Client: What is the target, and where is its site?

Consultant: It is the AP-3 complex subunit sigma-like protein from Cucurbita, possibly just one domain. The site centres on strands bearing hydrophobic side chains, bordered by arginine and lysine.

Client: The target sequence is: MIRAVIVMNTQGKPRFAKFYDFQPIEKQLELIRSVYGVLCSRAENVSNFVEAESIFGPDSRLVYKHFATLYFVFVFNSSENELAMLDLIQG

The starting minibinder is: GDEEEEEEEAEREFEELFDQLAEELRRNPNDFHLRQILRILLALMEEAIEEAEGDDGDEEEVAFVLLFDASNPAMIRFLKKLAPKLRKILS

Consultant: All structures and binding effects here are computed estimates, not measurements. Each candidate mutates the current lead, initially this binder, and its mutations carry forward only if it becomes the lead.

Client: With alanine 10 to glutamate, glutamine 36 to tyrosine and leucine 67 to isoleucine, is binding tighter or looser?

Consultant: Looser, in the prediction, with no reliable placement. Binder Ala10 lay against target Arg15, while the other two hardly engaged, but the cause cannot be isolated.

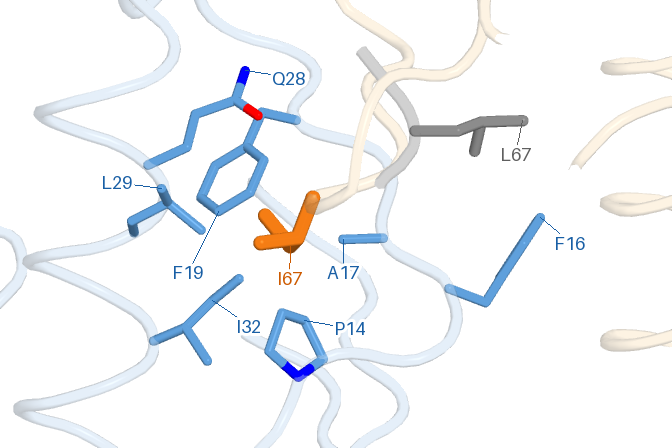
Leucine 67 to isoleucine, overlaid on the earlier pose near target Pro14 and Leu29, with the old side chain gray, the new orange and target residues blue. The close-ups each come from a single predicted structure, whose polar contacts are dashed; the text follows the consensus of the predictions, so the two can differ.

Client: After glutamate 6 to tryptophan, valine 65 to glutamine and leucine 67 to valine, does it bind more or less avidly?

Consultant: Apparently neither, as modelled. Trp6 trades salt bridges to target Lys13 and Arg15 for packing on Arg15. Gln65 and Val67 reach target Phe22 and Pro14, perhaps compensating.

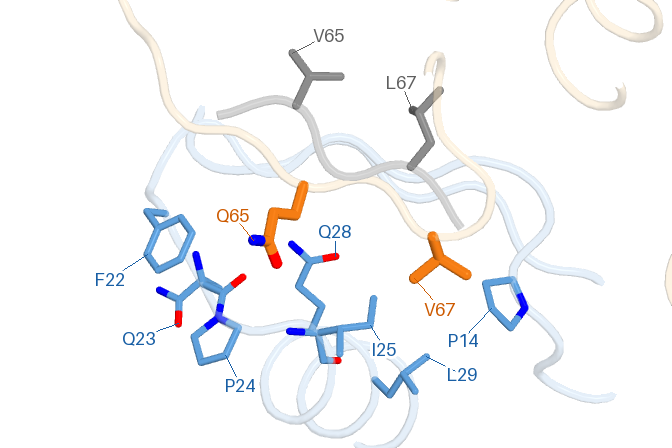
Valine 65 to glutamine and leucine 67 to valine, near target Phe22 and Pro14.

Client: Would phenylalanine 14 to valine, histidine 33 to glutamine and phenylalanine 64 to methionine bind less well?

Consultant: Yes, predicted binding is weaker, and the pose uncertain. Binder Phe14 covered target Arg15 and Leu70, and His33 hydrogen-bonded to target Gln90's backbone; either could matter.

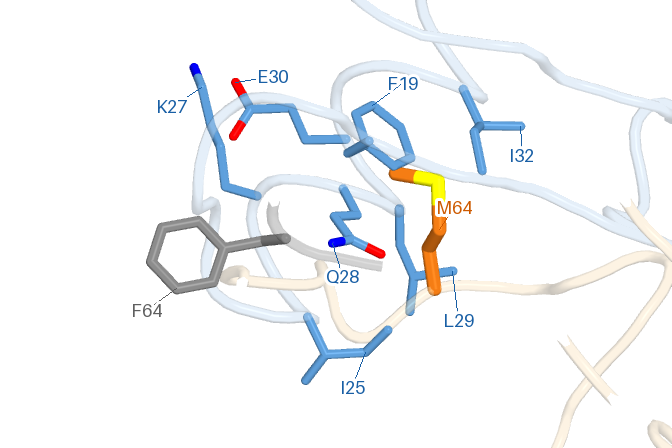
Phenylalanine 64 to methionine, overlaid on the earlier pose near target Ile25 and Gln28.

Client: Would glutamate 16 to serine, phenylalanine 64 to serine and phenylalanine 68 to tyrosine be a gain or a loss?

Consultant: Neither is predicted. All three positions only graze the target, before and after.

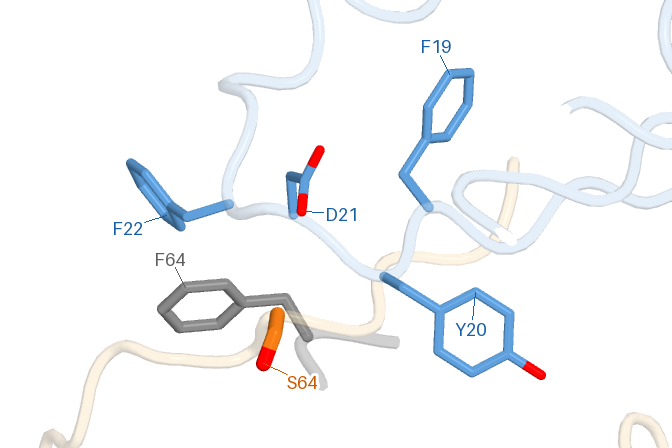
Phenylalanine 64 to serine, near target Phe19.

Client: Do alanine 10 to valine and leucine 21 to methionine leave binding intact?

Consultant: Yes, and predicted binding improves, making this the current lead. These first-helix positions keep their target partners, Arg15 and Phe67 respectively. Bulkier valine or flexible methionine may fit better, but the contacts don't explain the gain.

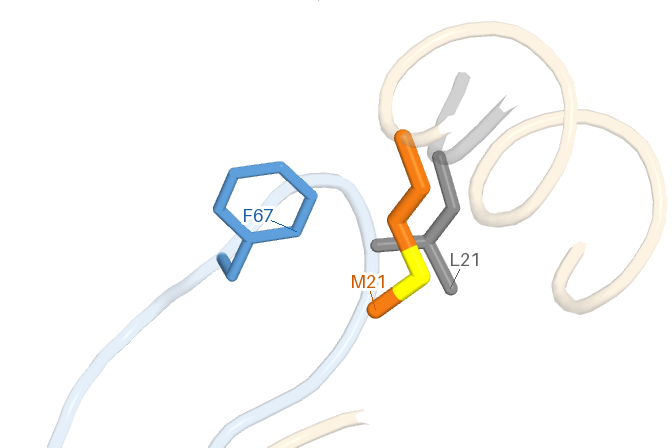
Leucine 21 to methionine, beside target Phe67.

Client: Is binding tighter or looser with glutamate 16 to aspartate and alanine 48 to lysine?

Consultant: Neither; it is expected to bind about as well. The shorter Asp16 stops packing against target Thr69, and Lys48 finds no lasting partner.

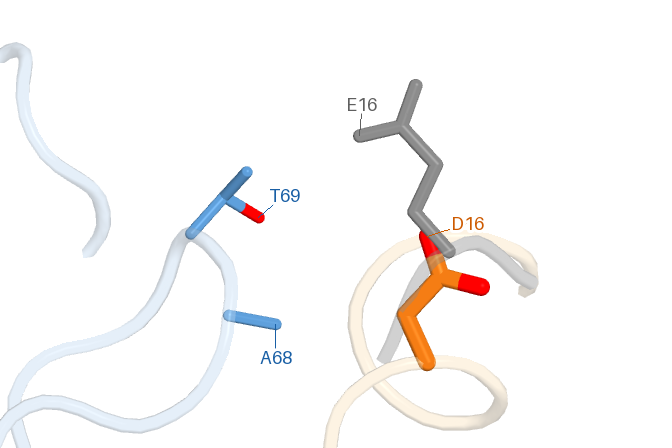
Glutamate 16 to aspartate, near target Ala68 and Thr69.

Client: After glutamate 16 to aspartate, leucine 17 to tyrosine and leucine 34 to glycine, is binding more or less avid?

Consultant: Modelled binding looks unchanged. Tyr17 keeps target Phe67 and adds Leu70, Phe72 and a hydrogen bond to Lys65's backbone. That may offset binder position 34 losing Phe67.

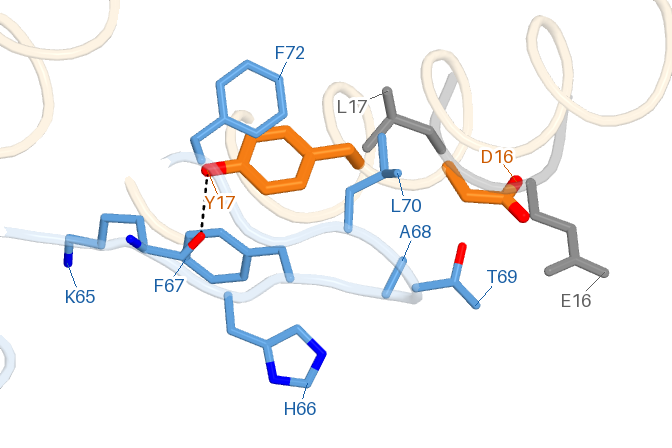
Leucine 17 to tyrosine and glutamate 16 to aspartate, near target Lys65, Phe67 and Ala68.

Client: Would isoleucine 37 to methionine, leucine 44 to alanine and leucine 66 to phenylalanine bind less well?

Consultant: No, it is predicted to bind better, and becomes the current lead. On the second helix, Met37 keeps target Lys65 and Phe72 and adds Phe74 and Ile89. Ala44 meets target Val5 and Lys18 besides Phe16, perhaps letting the helix sit closer. Loop position 66 loses packing. No mutation earns sole credit.

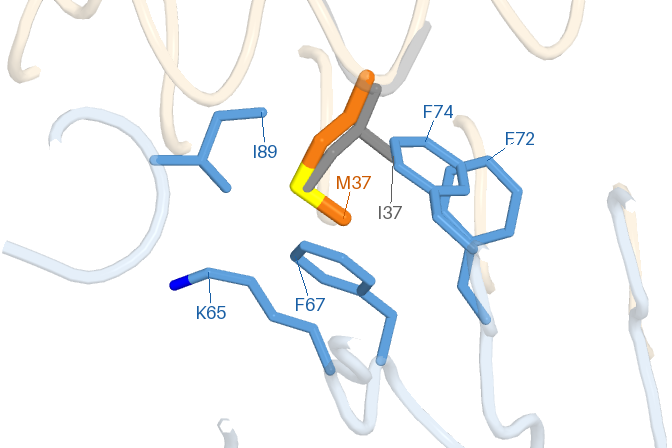
Isoleucine 37 to methionine near target Phe74 and Ile89, with the old binder overlaid on the new pose.

Client: Would glutamate 13 to glutamine, isoleucine 40 to aspartate and phenylalanine 66 to arginine be a gain or a loss?

Consultant: A large predicted loss, without a dependable pose. Glu13 formed a salt bridge with target Arg15, and Ile40 rested on target Phe74. Neutralising the first or burying charge at the second could be costly.

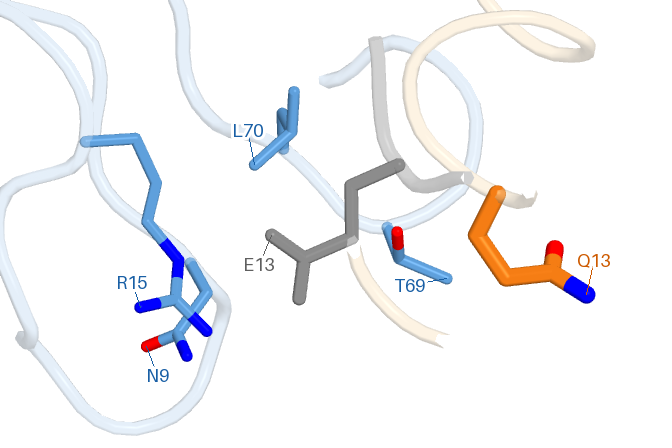
Glutamate 13 to glutamine, overlaid on the earlier pose near target Arg15.

Client: Do glutamate 13 to tyrosine and methionine 37 to glutamine leave binding intact?

Consultant: No, predicted binding is severely impaired, and the placement unclear. The acid facing target Arg15 disappears again, and a polar amide replaces methionine beside target Phe72 and Phe74. Either may be responsible.

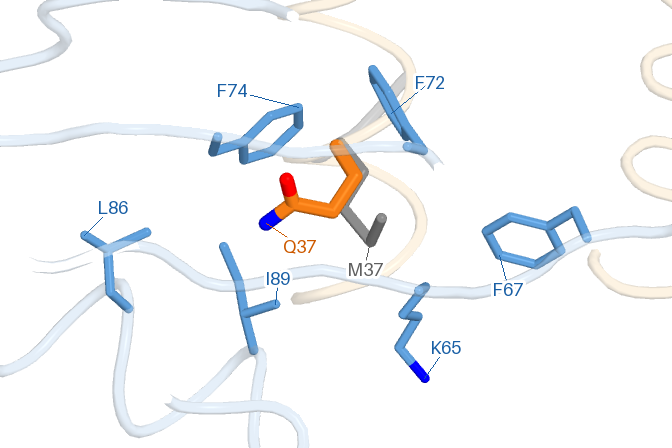
Methionine 37 to glutamine, overlaid on the earlier pose near target Phe72 and Phe74.

Client: With phenylalanine 14 to tyrosine, glutamate 51 to valine and leucine 79 to methionine, is binding tighter or looser?

Consultant: Looser, as computed. Phe14 nestled against target Val7, Arg15 and Leu70; tyrosine only skims that area, perhaps because its hydroxyl resists burial. Val51 also forfeits a salt bridge to target Lys18, while Met79 retains target Phe16.

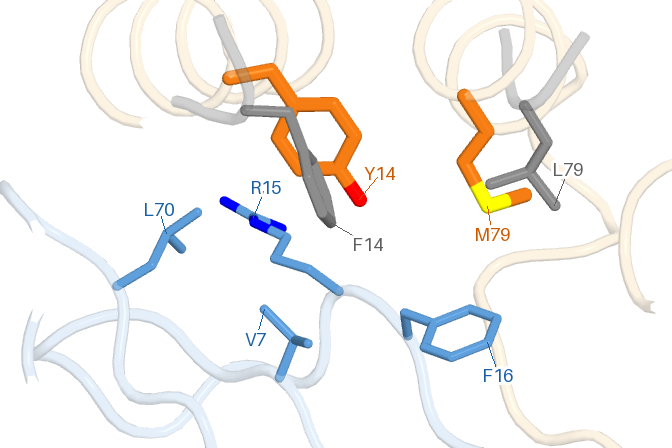
Phenylalanine 14 to tyrosine and leucine 79 to methionine, near target Val7, Phe16 and Leu70.

Client: After alanine 44 to isoleucine and phenylalanine 68 to glutamine, does it bind more or less avidly?

Consultant: Less avidly, the prediction suggests. Ile44 keeps the same partners, but binder Glu47 loses packing on target Lys18 and a hydrogen bond to target Tyr20, possibly through crowding. Gln68 also loses a faint contact with target Pro14.

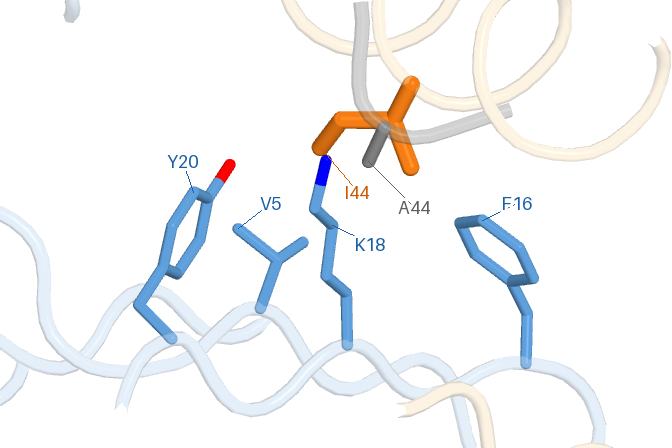
Alanine 44 to isoleucine, near target Val5, Phe16 and Lys18.

Client: Would glutamate 6 to alanine and phenylalanine 64 to leucine bind less well?

Consultant: No, about as well, by prediction. Leu64 preserves packing on target Ile25 and Gln28, and Glu6's lost salt bridge to target Arg15 seems dispensable.

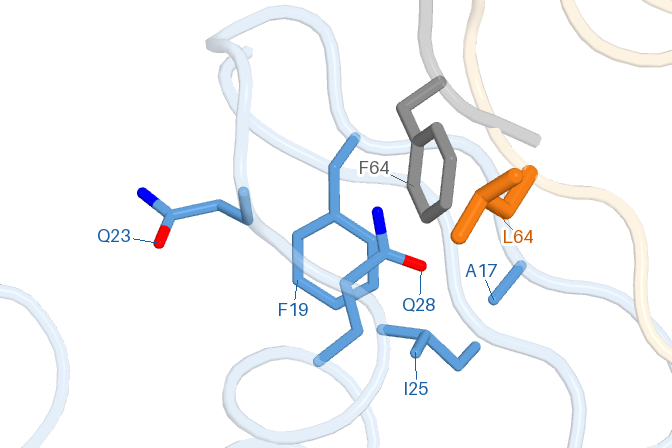
Phenylalanine 64 to leucine, near target Ile25 and Gln28.

Client: Would glutamate 16 to tyrosine, alanine 63 to tryptophan and phenylalanine 66 to threonine be a gain or a loss?

Consultant: Neither, as modelled. Tyr16 settles on target Ala68 and Thr69, Trp63 on target Tyr20 through Phe22, and Thr66 makes a backbone hydrogen bond with target Ala17. Binder Phe64 loses its packing, perhaps cancelling these additions.

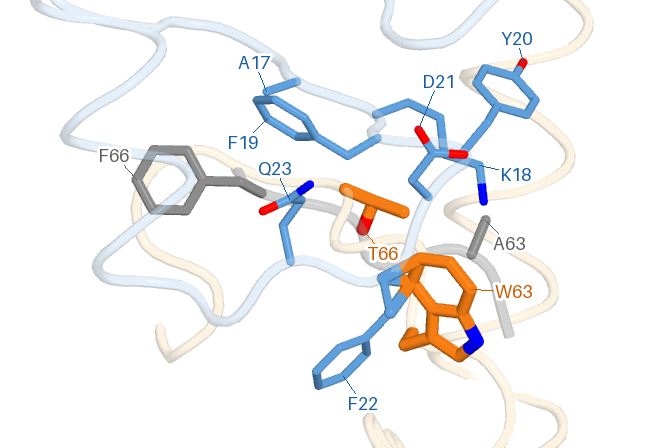
Phenylalanine 66 to threonine and alanine 63 to tryptophan, near target Ala17 and Phe22.

Client: Do leucine 17 to alanine, histidine 33 to glycine and phenylalanine 64 to lysine leave binding intact?

Consultant: Yes, and predicted binding improves greatly; this becomes the current lead. Ala17 keeps target Phe67 and exchanges Leu70 for Phe72. Gly33 merely brushes target Leu88, and Lys64 disengages. Meanwhile, binder Glu13, Gln20 and Leu41 gain contacts with target Asn9, Phe67 and Phe74 respectively. Less bulk may let the helices seat better, though the contributions are inseparable.

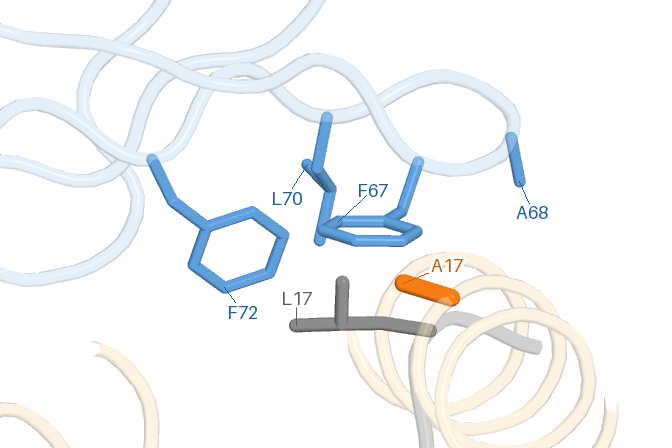
Leucine 17 to alanine, near target Phe67 and Phe72.

Client: Is binding tighter or looser with glutamate 13 to aspartate, glutamate 16 to leucine and valine 65 to leucine?

Consultant: Neither, in the prediction. Asp13 keeps the salt bridge to target Arg15, suggesting charge matters more than length. Leu16 stays peripheral, and Leu65 loses target Gln28.

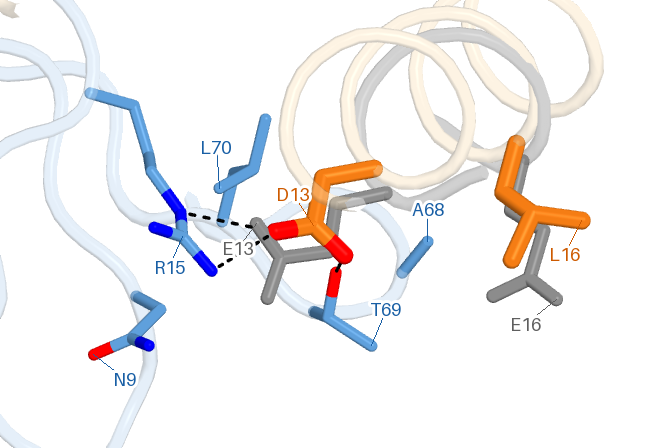
Glutamate 13 to aspartate and glutamate 16 to leucine, near target Arg15 and Ala68.

Client: After glutamate 24 to serine and leucine 25 to arginine, is binding more or less avid?

Consultant: Computed binding looks unchanged. Neither first-helix position holds the target, before or after.

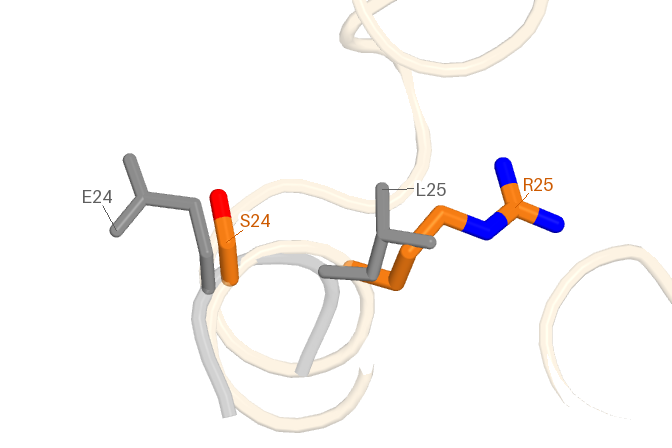
Glutamate 24 to serine and leucine 25 to arginine, with no target residue close enough to draw.

Client: Would methionine 37 to isoleucine, alanine 63 to valine and methionine 75 to arginine bind less well?

Consultant: No, similar binding is expected. Ile37 keeps target Phe74 and swaps Lys65 for target Val63 and Leu86, so either hydrophobic residue seems to serve here. The other two positions hardly participate.

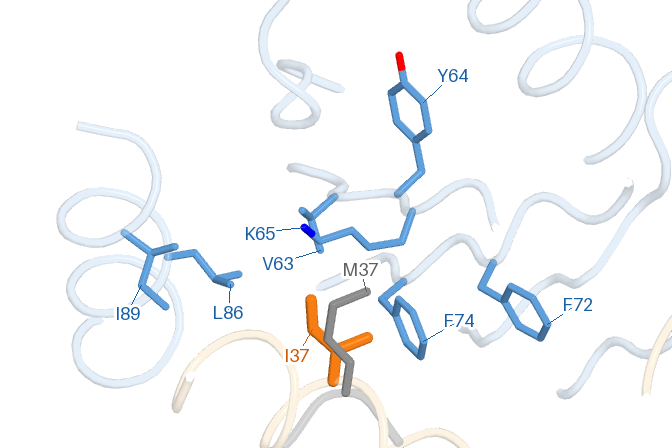
Methionine 37 to isoleucine, near target Val63, Phe74 and Leu86.

Client: Would phenylalanine 32, glycine 33 and phenylalanine 66, each to tyrosine, be a gain or a loss?

Consultant: Neither is predicted. Tyr32 and Tyr33 pack around target Ile89, and position 66 moves from target Phe16 to Phe22 and Gln28. Binder Leu67 loses target Leu29 and Ile32, possibly offsetting the added contact.

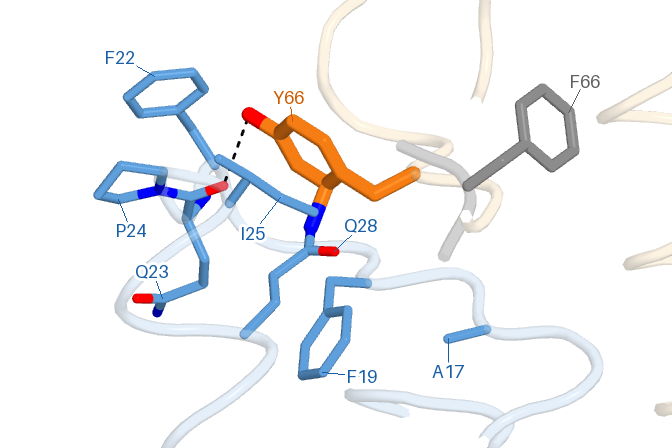
Phenylalanine 66 to tyrosine, near target Phe22 and Gln28.

Client: Which design is best overall?

Consultant: The current lead, carrying Val10, Ala17, Met21, Gly33, Met37, Ala44, Lys64 and Phe66. It is predicted to bind far better than the start, with a confidently modelled interface.

Its sequence is: GDEEEEEEEVEREFEEAFDQMAEELRRNPNDFGLRQMLRILLAAMEEAIEEAEGDDGDEEEVAKVFLFDASNPAMIRFLKKLAPKLRKILS

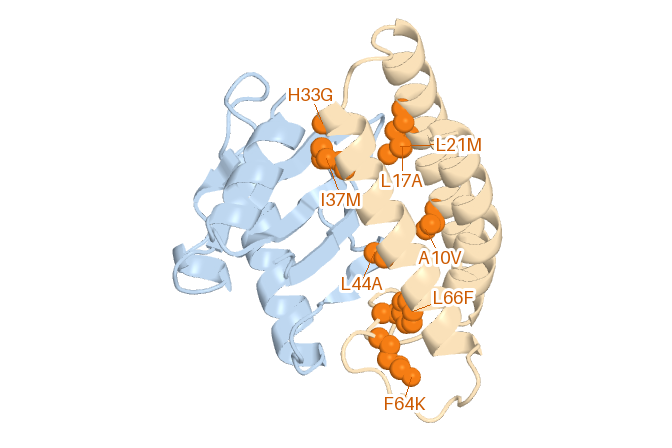
The final complex, with the target pale blue, the binder pale orange and side chains changed from the start as orange spheres.

Client: What does this target want from a binder?

Consultant: The predictions favor two helices covering target Phe16, Phe67, Phe72 and Phe74 with hydrophobic side chains: binder Phe14, Met21, Leu34, Ile40, Leu41, Met45, and methionine or isoleucine at 37. Acids flank them, with glutamate or aspartate at 13 facing target Arg15, and Glu47 and Glu51 facing target Lys18.

Small residues at binder positions 17, 33 and 44 accompany predicted gains, although tyrosine is tolerated at 17 and 33. Extra loop contacts bring no evident benefit. Since the mutations come in groups, the cautions are inferences: avoid removing the acid at 13, putting polar groups at 37 or 40, replacing Phe14, or enlarging Ala44.